The surface this binder covered was a largely oily patch on an Smr domain-containing protein, where phenylalanine, methionine and leucine side chains spread across helices and loops, with arginines close by. The binder was a helical miniprotein of 66 residues. None of the designs here was made or tested, and all structures and binding outcomes are predictions.

Target sequence: MEVYTVNLEEGMPYVDEALEHLEKSLRRAKSGGCKVVKFIHGYGSSGKGGKIRRAVRLELERKWERGELALVVPGERFSLFDPDTQQMMRRHFFVTRDSDMGRNNLGVTLVMLK

Starting binder: MTEAELKREVARLADRLEASLKRNGGRHEQARMLLRFIRSYGDQIVPSFARKIIADARRILREMAQ

In silico complex, binder last:
């Protein structure tokens, strides 16, 4: 098993399109039995990249608050030294193989499904 | 480094982390976290993650030596 990676910034979408892709990907992950999804949203210093990042992170936080996601870990916190990342690793050790582990990647956010 | 060499280096650095923590009364949170992880999962650590662990352990040991 491995991290299901979804590129939400591919094709330079509008924010609404990126959020629709996020929803479809979460449904596909649930139906496919994937437990960890990595969303690539970019970290953009300006423009669309910044808007996609902010909108995606806000939507994922809201889903977590509503109990729809078990964990949300921004890429800059995705490391051995983060308590949420440690919980993710305990449940799904395969996340240690992900290329972004410990890399402080501001352009991704990882989620763990229930 | 071969997978076997990586595992030996991780184990050696874990011993050094433990010794350093004993000398400083356990006063380094990342050292404690890294040591606990290595002791719990050492045989399951894949080579790519082992390299990260080695780099982190060496950085932490330098910090503790200051």
């Amino acid at each position: 098993m491995e991290v299901y990676t979804v590129n939400l910034e591919e094709g330079m979408p509008y924010v609404d399109e990126a959020l629709e892709h996020l929803e479809k990907s979460l449904r596909r992950a649930k139906s496919g039995g994937c437990k960890v999804v990595k969303f690539i949203h970019g970290y953009g210093s300006s423009g669309k990249g910044g808007k996609i990042r902010r909108a995606v992170r806000l939507e994922l936080e809201r889903k977590w608050e509503r109990g729809e996601l078990a964990l949300v870990v921004p890429g800059e916190r995705f490391s051995l030294f983060d308590p949420d990342t440690q919980q993710m690793m305990r449940r799904h050790f395969f996340v240690t193989r992900d290329s972004d582990m410990g890399r402080n990647n501001l352009g991704v956010t990882l989620v763990m499904l229930k | 480094m071969t997978e076997a060499e990586l595992k030996r280096e991780v184990a050696r650095l874990a011993d050094r982390l433990e010794a350093s923590l004993k000398r400083n009364g356990g006063r380094h949170e990342q050292a404690r976290m890294l040591l606990r992880f290595i002791r719990s999962y050492g045989d399951q650590i894949v080579p790519s993650f082992a390299r990260k662990i080695i780099a982190d352990a060496r950085r932490i040991l330098r910090e503790m030596a200051q």

At the start, the binder's second helix laid Gln30 and Met33 against the target's Phe81, Leu34 against Leu80, and Phe37 across Leu80, Met89 and Phe93. Tyr41 and Gln44, further along that helix, also met Phe93. Val46, in the binder's next loop, rested on the target's Arg97. From the binder's third helix, Phe49 reached the target's Thr96 and Met101, while Asp56 and Ile60 touched Phe81.

Each mutant was built on the best design so far, the current lead, and compared with it.

## Mutant 1: F37M

The F37M variant was predicted to bind the target far worse than the starting design. The binder's Phe37 had spanned the target's Leu80, Met89 and Phe93, and with methionine there was no reliable placement for the binder. Methionine is also hydrophobic, so the broad, rigid shape of the ring probably mattered.

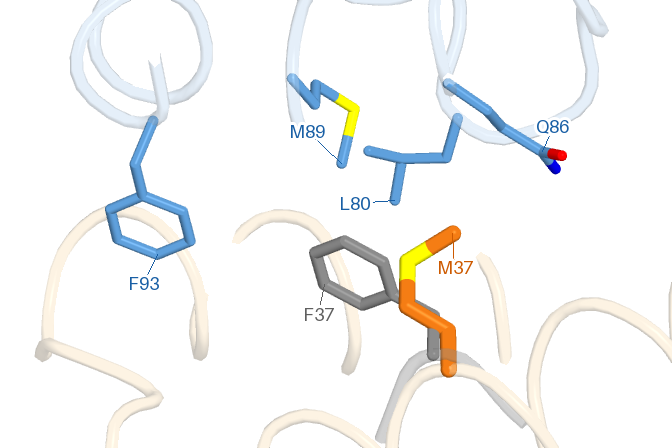
F37M, with the old side chain in gray, the new one in orange, and target residues Leu80, Gln86, Met89 and Phe93 in blue. Only one of the repeated predictions is pictured each time, with dashes for its possible hydrogen bonds; the text follows the consensus of the predictions, so the two can differ.

## Mutant 2: F49L

F49L against the current lead was a tie in predicted binding, and the swap was not kept. Leucine still touched the target's Thr96 but traded Met101 for Leu80, which the binder's Leu34 no longer reached. A smaller hydrophobic side chain apparently served about as well here.

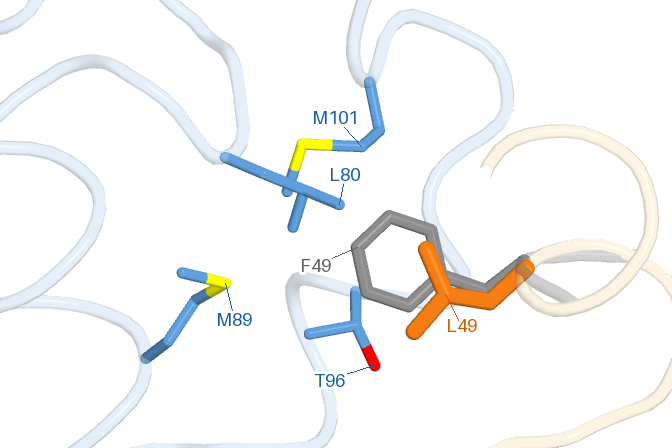
F49L beside the target's Leu80, Met89, Thr96 and Met101.

## Mutant 3: Q44R

The swap modeled here was Q44R, and it appeared to enhance binding, so this mutant became the current lead. Arginine lay against the target's Phe93, as glutamine had, and the binder's Phe49 gained a contact with the target's Met89. Arginine's long chain and flat tip may have covered the aromatic ring better.

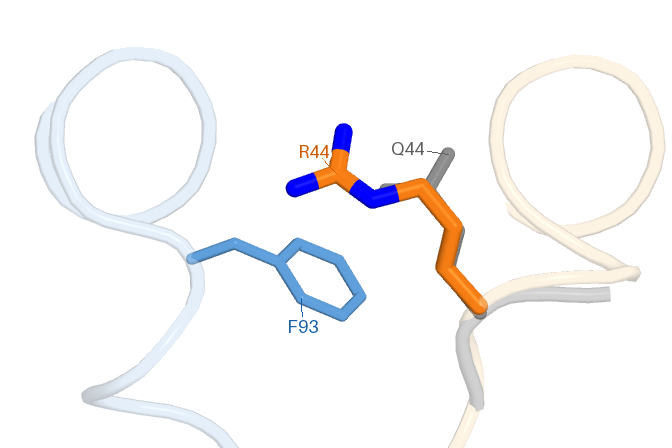
Q44R next to the target's Phe93.

## Mutant 4: L34Y

With L34Y, the predicted interface was far worse than the current lead's. The binder's Leu34 had nestled against Leu80 in a target loop, whereas the tyrosine version found no convincing fit. A larger ring with a polar hydroxyl was probably hard to accommodate there.

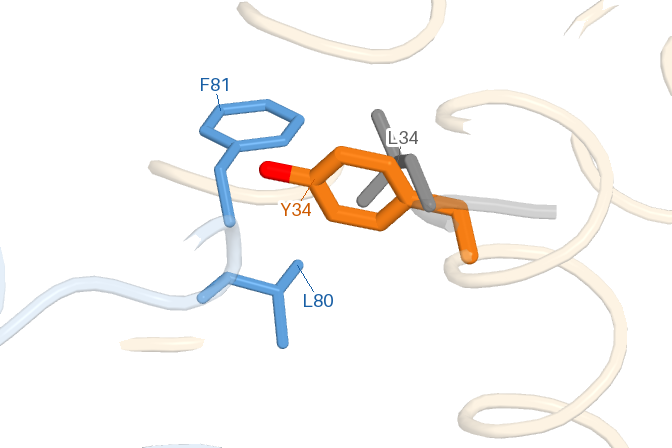
L34Y with the target's Leu80 and Phe81.

## Mutant 5: M33R

The M33R variant bound far worse in the prediction. Arginine kept methionine's contact with the target's Phe81 and added Pro83, and the binder's Tyr41 reached the target's Arg90. However, binder residues Leu34 and Phe49 lost Leu80 and Met101, respectively. Making room for a long, charged side chain may have shifted the binder off these hydrophobic contacts.

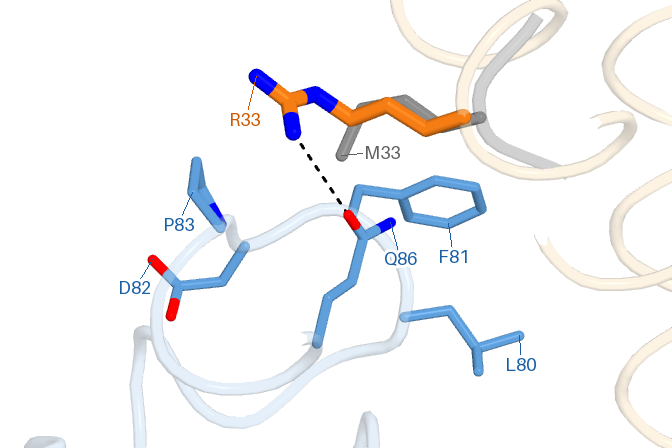
M33R among the target's Leu80, Phe81, Asp82, Pro83 and Gln86.

## Mutant 6: Y41W and R59Y

Setting Y41W plus R59Y against the current lead gave a large predicted advantage to the lead. The binder's Tyr41 had leaned on the target's Phe93, while Arg59, in the third helix, only grazed Phe81. The double mutant had no dependable bound structure. Added ring bulk was a plausible cause, but neither swap could be singled out.

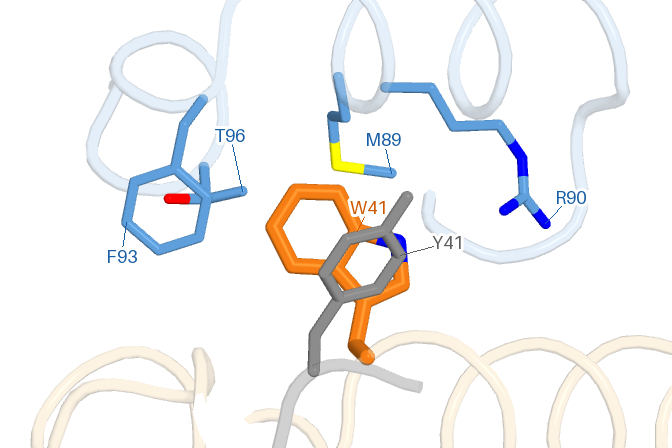
Y41W near the target's Met89, Arg90, Phe93 and Thr96.

## Mutant 7: Q30D and K52R

Modeled together, Q30D and K52R appeared to impair binding severely. Aspartate kept glutamine's contact with the target's Phe81. In the binder's third helix, Lys52 had rested on the target's Gly102, and arginine instead put its positive charge near the target's Arg103. Repulsion may have contributed, as may the cost of placing a charged aspartate against an oily ring.

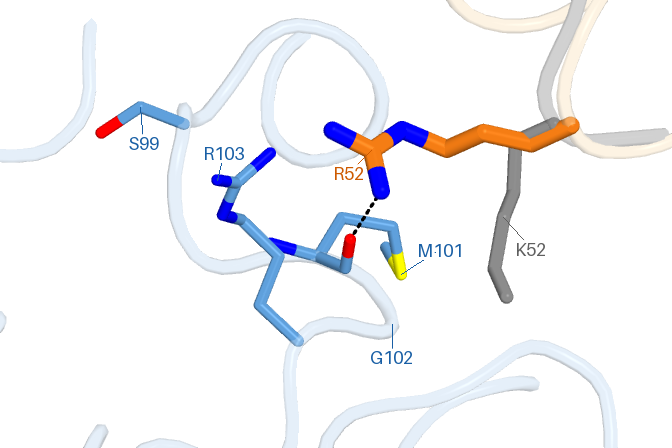
K52R alongside the target's Ser99, Met101, Gly102 and Arg103.

## Mutant 8: F37V

The computed interface for F37V fell far below the current lead's. The binder's Phe37 had pressed on the target's Met89 and Phe93, but valine merely brushed Gln86 and Met89. The binder's Tyr41 now touched Met89 and hydrogen-bonded to its backbone, while Leu34 lost the target's Leu80 and Phe49 lost Met101. Valine seemed too short to fill the space, and the new hydrogen bond did not make up the difference.

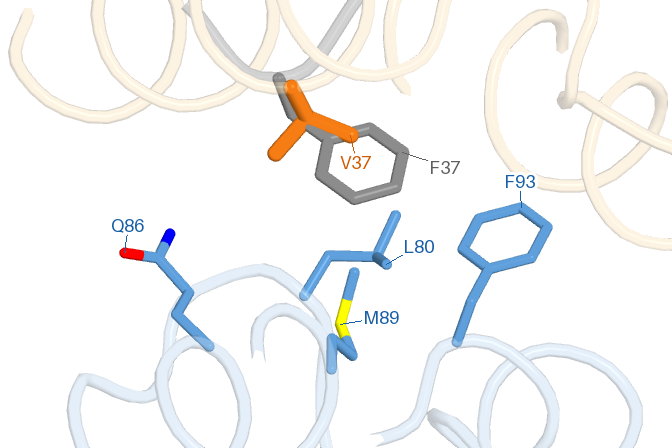
F37V facing the target's Leu80, Gln86, Met89 and Phe93.

## Mutant 9: F37W and F49Y

The variant carrying F37W and F49Y was predicted to bind far worse. Between them, the two binder phenylalanines had covered the target's Leu80, Met89, Phe93, Thr96 and Met101, and the mutant could not be placed with confidence. Both swaps added size and a polar group, so either might have disturbed that packing.

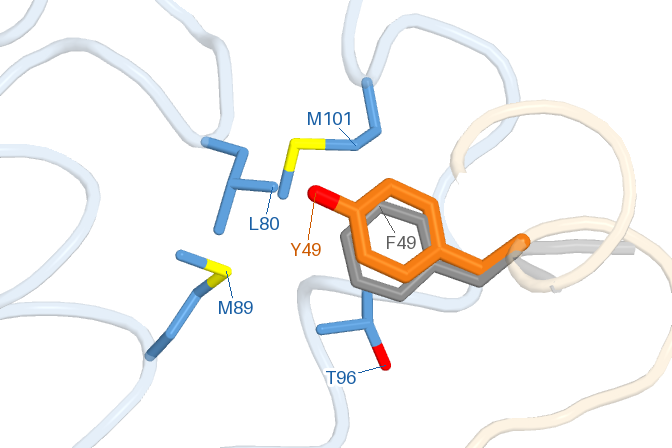
F49Y, laid onto the earlier design's pose, with the target's Leu80, Met89, Thr96 and Met101.

## Mutant 10: I60T

Between I60T and the current lead, predicted binding heavily favored the lead. Ile60, in the binder's third helix, had been one of several residues around the target's Phe81, and threonine left the complex uncertain. The smaller, more polar side chain probably weakened that hydrophobic cradle.

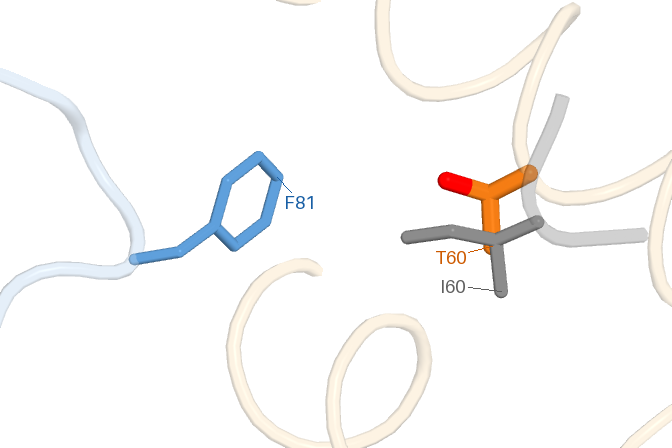
I60T beside the target's Phe81.

## Mutant 11: M33V

In this case the modeled swap was M33V, which appeared to strengthen binding and joined Q44R in the current lead. Valine touched the target's Phe81 just as methionine had, while the binder's Phe49 lost the target's Met89. The contacts alone did not explain the gain, though a compact side chain may have given up less freedom on meeting the ring.

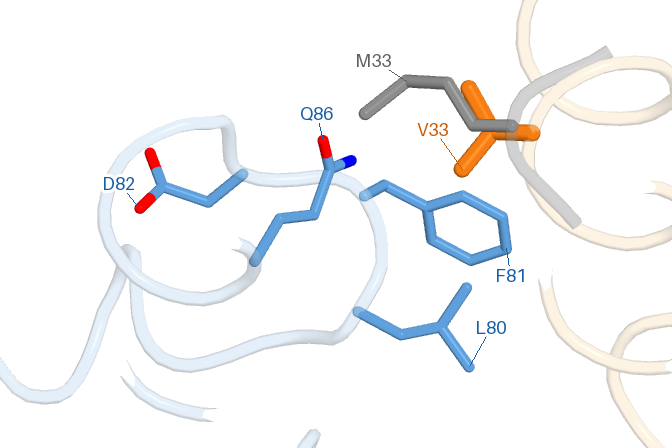
M33V with the target's Leu80, Phe81, Asp82 and Gln86.

## Mutant 12: F49H

For F49H, the predicted interface was worse than the current lead's. Histidine retained the target's Thr96 and Met101 but lost Leu80, which the binder's Val33 picked up. Since leucine had been tolerated earlier, histidine's polarity was a likelier problem than its smaller size.

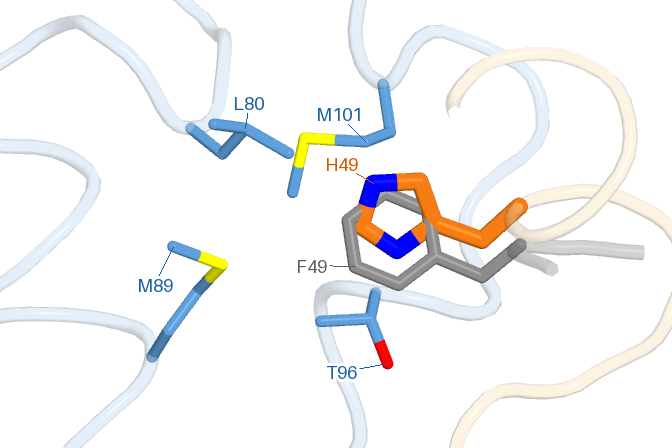
F49H near the target's Leu80, Met89, Thr96 and Met101.

## Mutant 13: F37Y

The F37Y variant was computed to bind the target far worse. Tyrosine stayed on the target's Met89 but exchanged Phe93 for Gln86. The binder's Phe49 gained Met89 and Phe93, and its Leu34 lost Leu80. One added hydroxyl seemed enough to rearrange the packing, perhaps by drawing the ring toward a polar neighbor.

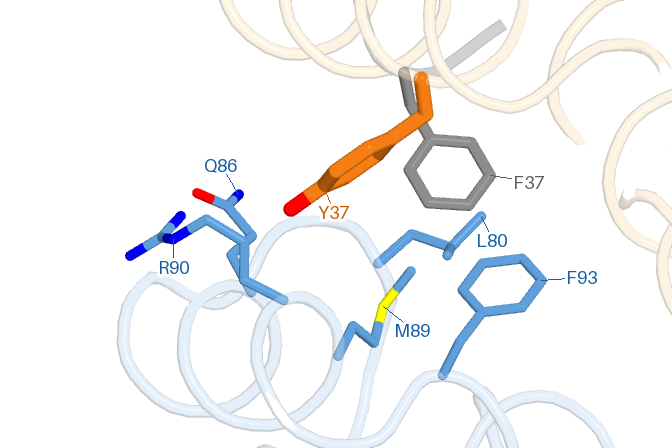
F37Y among the target's Leu80, Gln86, Met89, Arg90 and Phe93.

## Mutant 14: L34F and R59M

L34F with R59M lost to the current lead by a wide margin in predicted binding. The binder's Leu34 had contacted the target's Leu80 and Phe81, while Arg59 only skimmed Phe81. No trustworthy complex emerged for the mutant. The echo of L34Y suggested crowding at position 34, although R59M could not be ruled out.

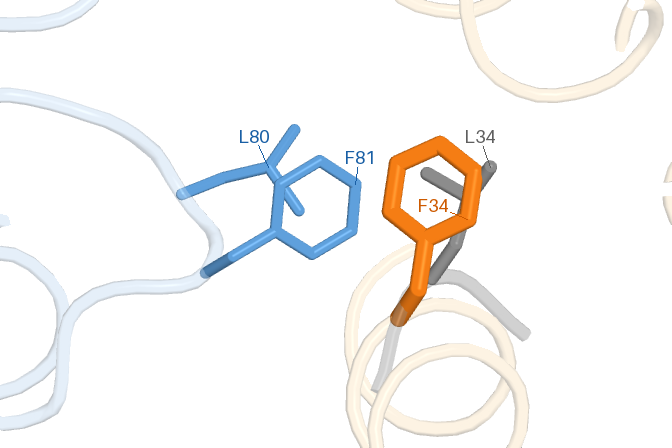
L34F, superimposed on the earlier design's pose, with the target's Leu80 and Phe81.

## Mutant 15: S40R and Y41E

S40R and Y41E were modeled as a pair and appeared to improve binding, so both entered the current lead. Binder position 40 made no consistent target contact as either serine or arginine, and Glu41 lay against the target's Phe93 as tyrosine had. These contacts left the gain unexplained. Glutamate may have suited the positive charge of nearby target residues such as Arg90, but no salt bridge to the target appeared, and neither swap was tried alone.

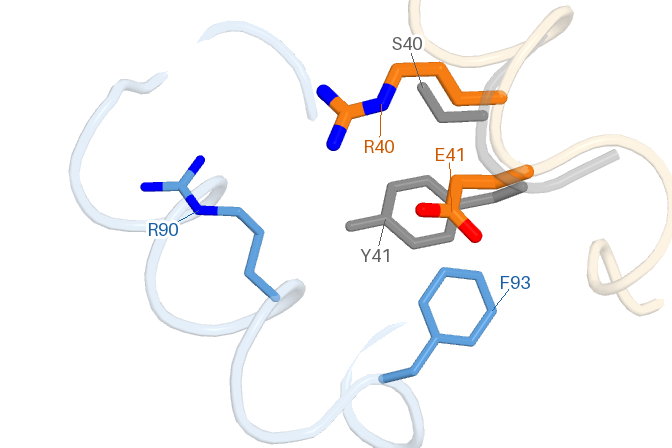
Y41E and S40R with the target's Arg90 and Phe93.

## Mutant 16: K52A

The interface predicted for K52A was poorer than the current lead's. The binder's Lys52 had rested on the target's Gly102 despite the like charge of Arg103 nearby, whereas alanine scarcely reached Met101 and Arg103. Losing lysine's packing apparently cost more than removing the repulsion saved.

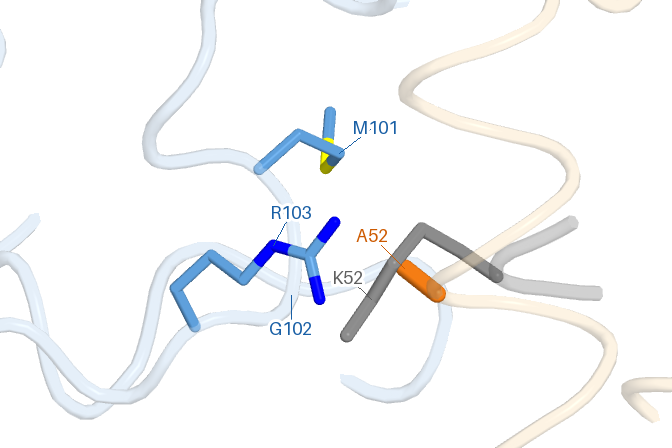
K52A beside the target's Met101, Gly102 and Arg103.

## Mutant 17: K52W

The K52W variant was predicted to bind far worse. Where lysine had fitted against the target's Gly102, tryptophan left the binder without a well-defined position. Its rigid double ring may have been too bulky for the space beside this target loop.

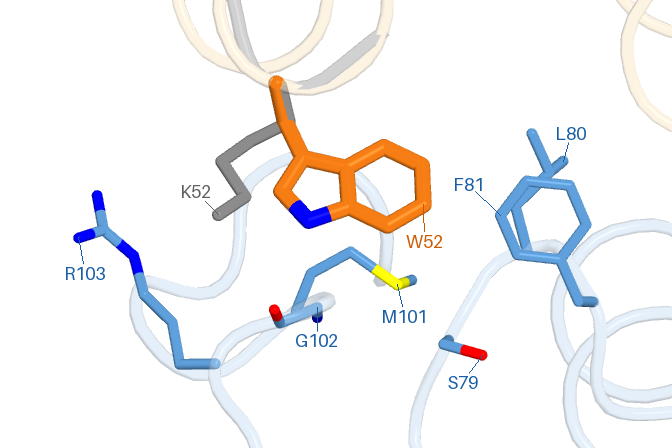
K52W, overlaid on the earlier design's pose, with the target's Ser79, Leu80, Phe81, Met101, Gly102 and Arg103.

## Mutant 18: L34W and F37Y

Comparing L34W plus F37Y with the current lead put the lead far ahead in predicted binding. The binder's Leu34 had covered the target's Leu80 and Phe81, and its Phe37 had covered Met89 and Phe93. The mutant yielded no credible bound arrangement. F37Y had already done badly alone, and tryptophan plausibly added crowding, though its share was unknown.

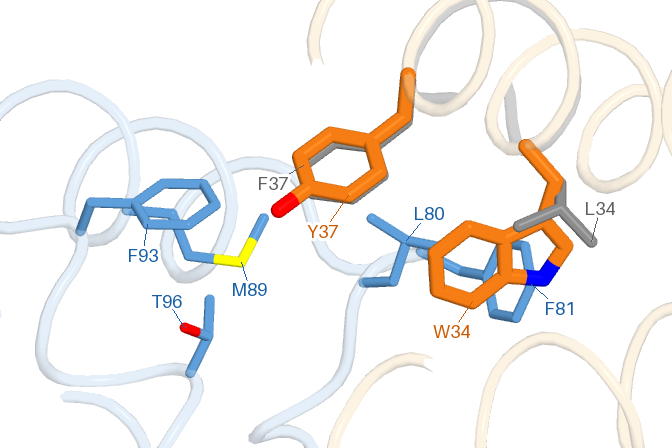
L34W and F37Y, laid onto the earlier design's pose, with the target's Leu80, Phe81, Met89, Phe93 and Thr96.

## What the target wanted

The best design overall carried M33V, S40R, Y41E and Q44R. It was predicted to bind far better than the starting design, and its interface was modeled with confidence.

Final binder: MTEAELKREVARLADRLEASLKRNGGRHEQARVLLRFIRREGDRIVPSFARKIIADARRILREMAQ

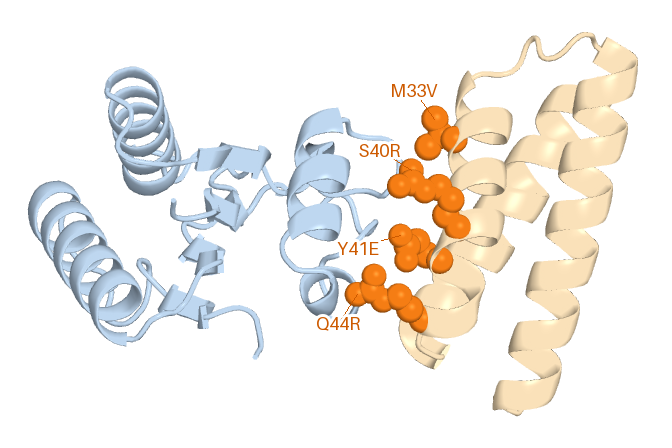
The whole final complex, with the target in pale blue, the binder in pale orange, and the side chains that differ from the start as orange spheres.

The predictions favored closely fitted hydrophobic side chains at the heart of the interface. Binder position 37 needed phenylalanine over the target's Met89 and Phe93, with methionine, valine and tyrosine all far worse. Around the target's Leu80 and Phe81, the preferred set was valine at 33, leucine at 34 and isoleucine at 60, accompanied by Gln30 and Asp56. Position 49, by the target's Thr96, accepted phenylalanine or leucine.

Charged residues were favored around that core: arginine at binder position 44 against the target's Phe93, Arg40 and Glu41 as a pair, and lysine at 52 against the target's Gly102. The predictions argued against aromatic bulk at 34, arginine at 33, and more polar replacements at 37, 49 or 60. They also disfavored alanine or tryptophan at 52, and possibly arginine, which sat near the target's Arg103 but was only tried alongside another swap.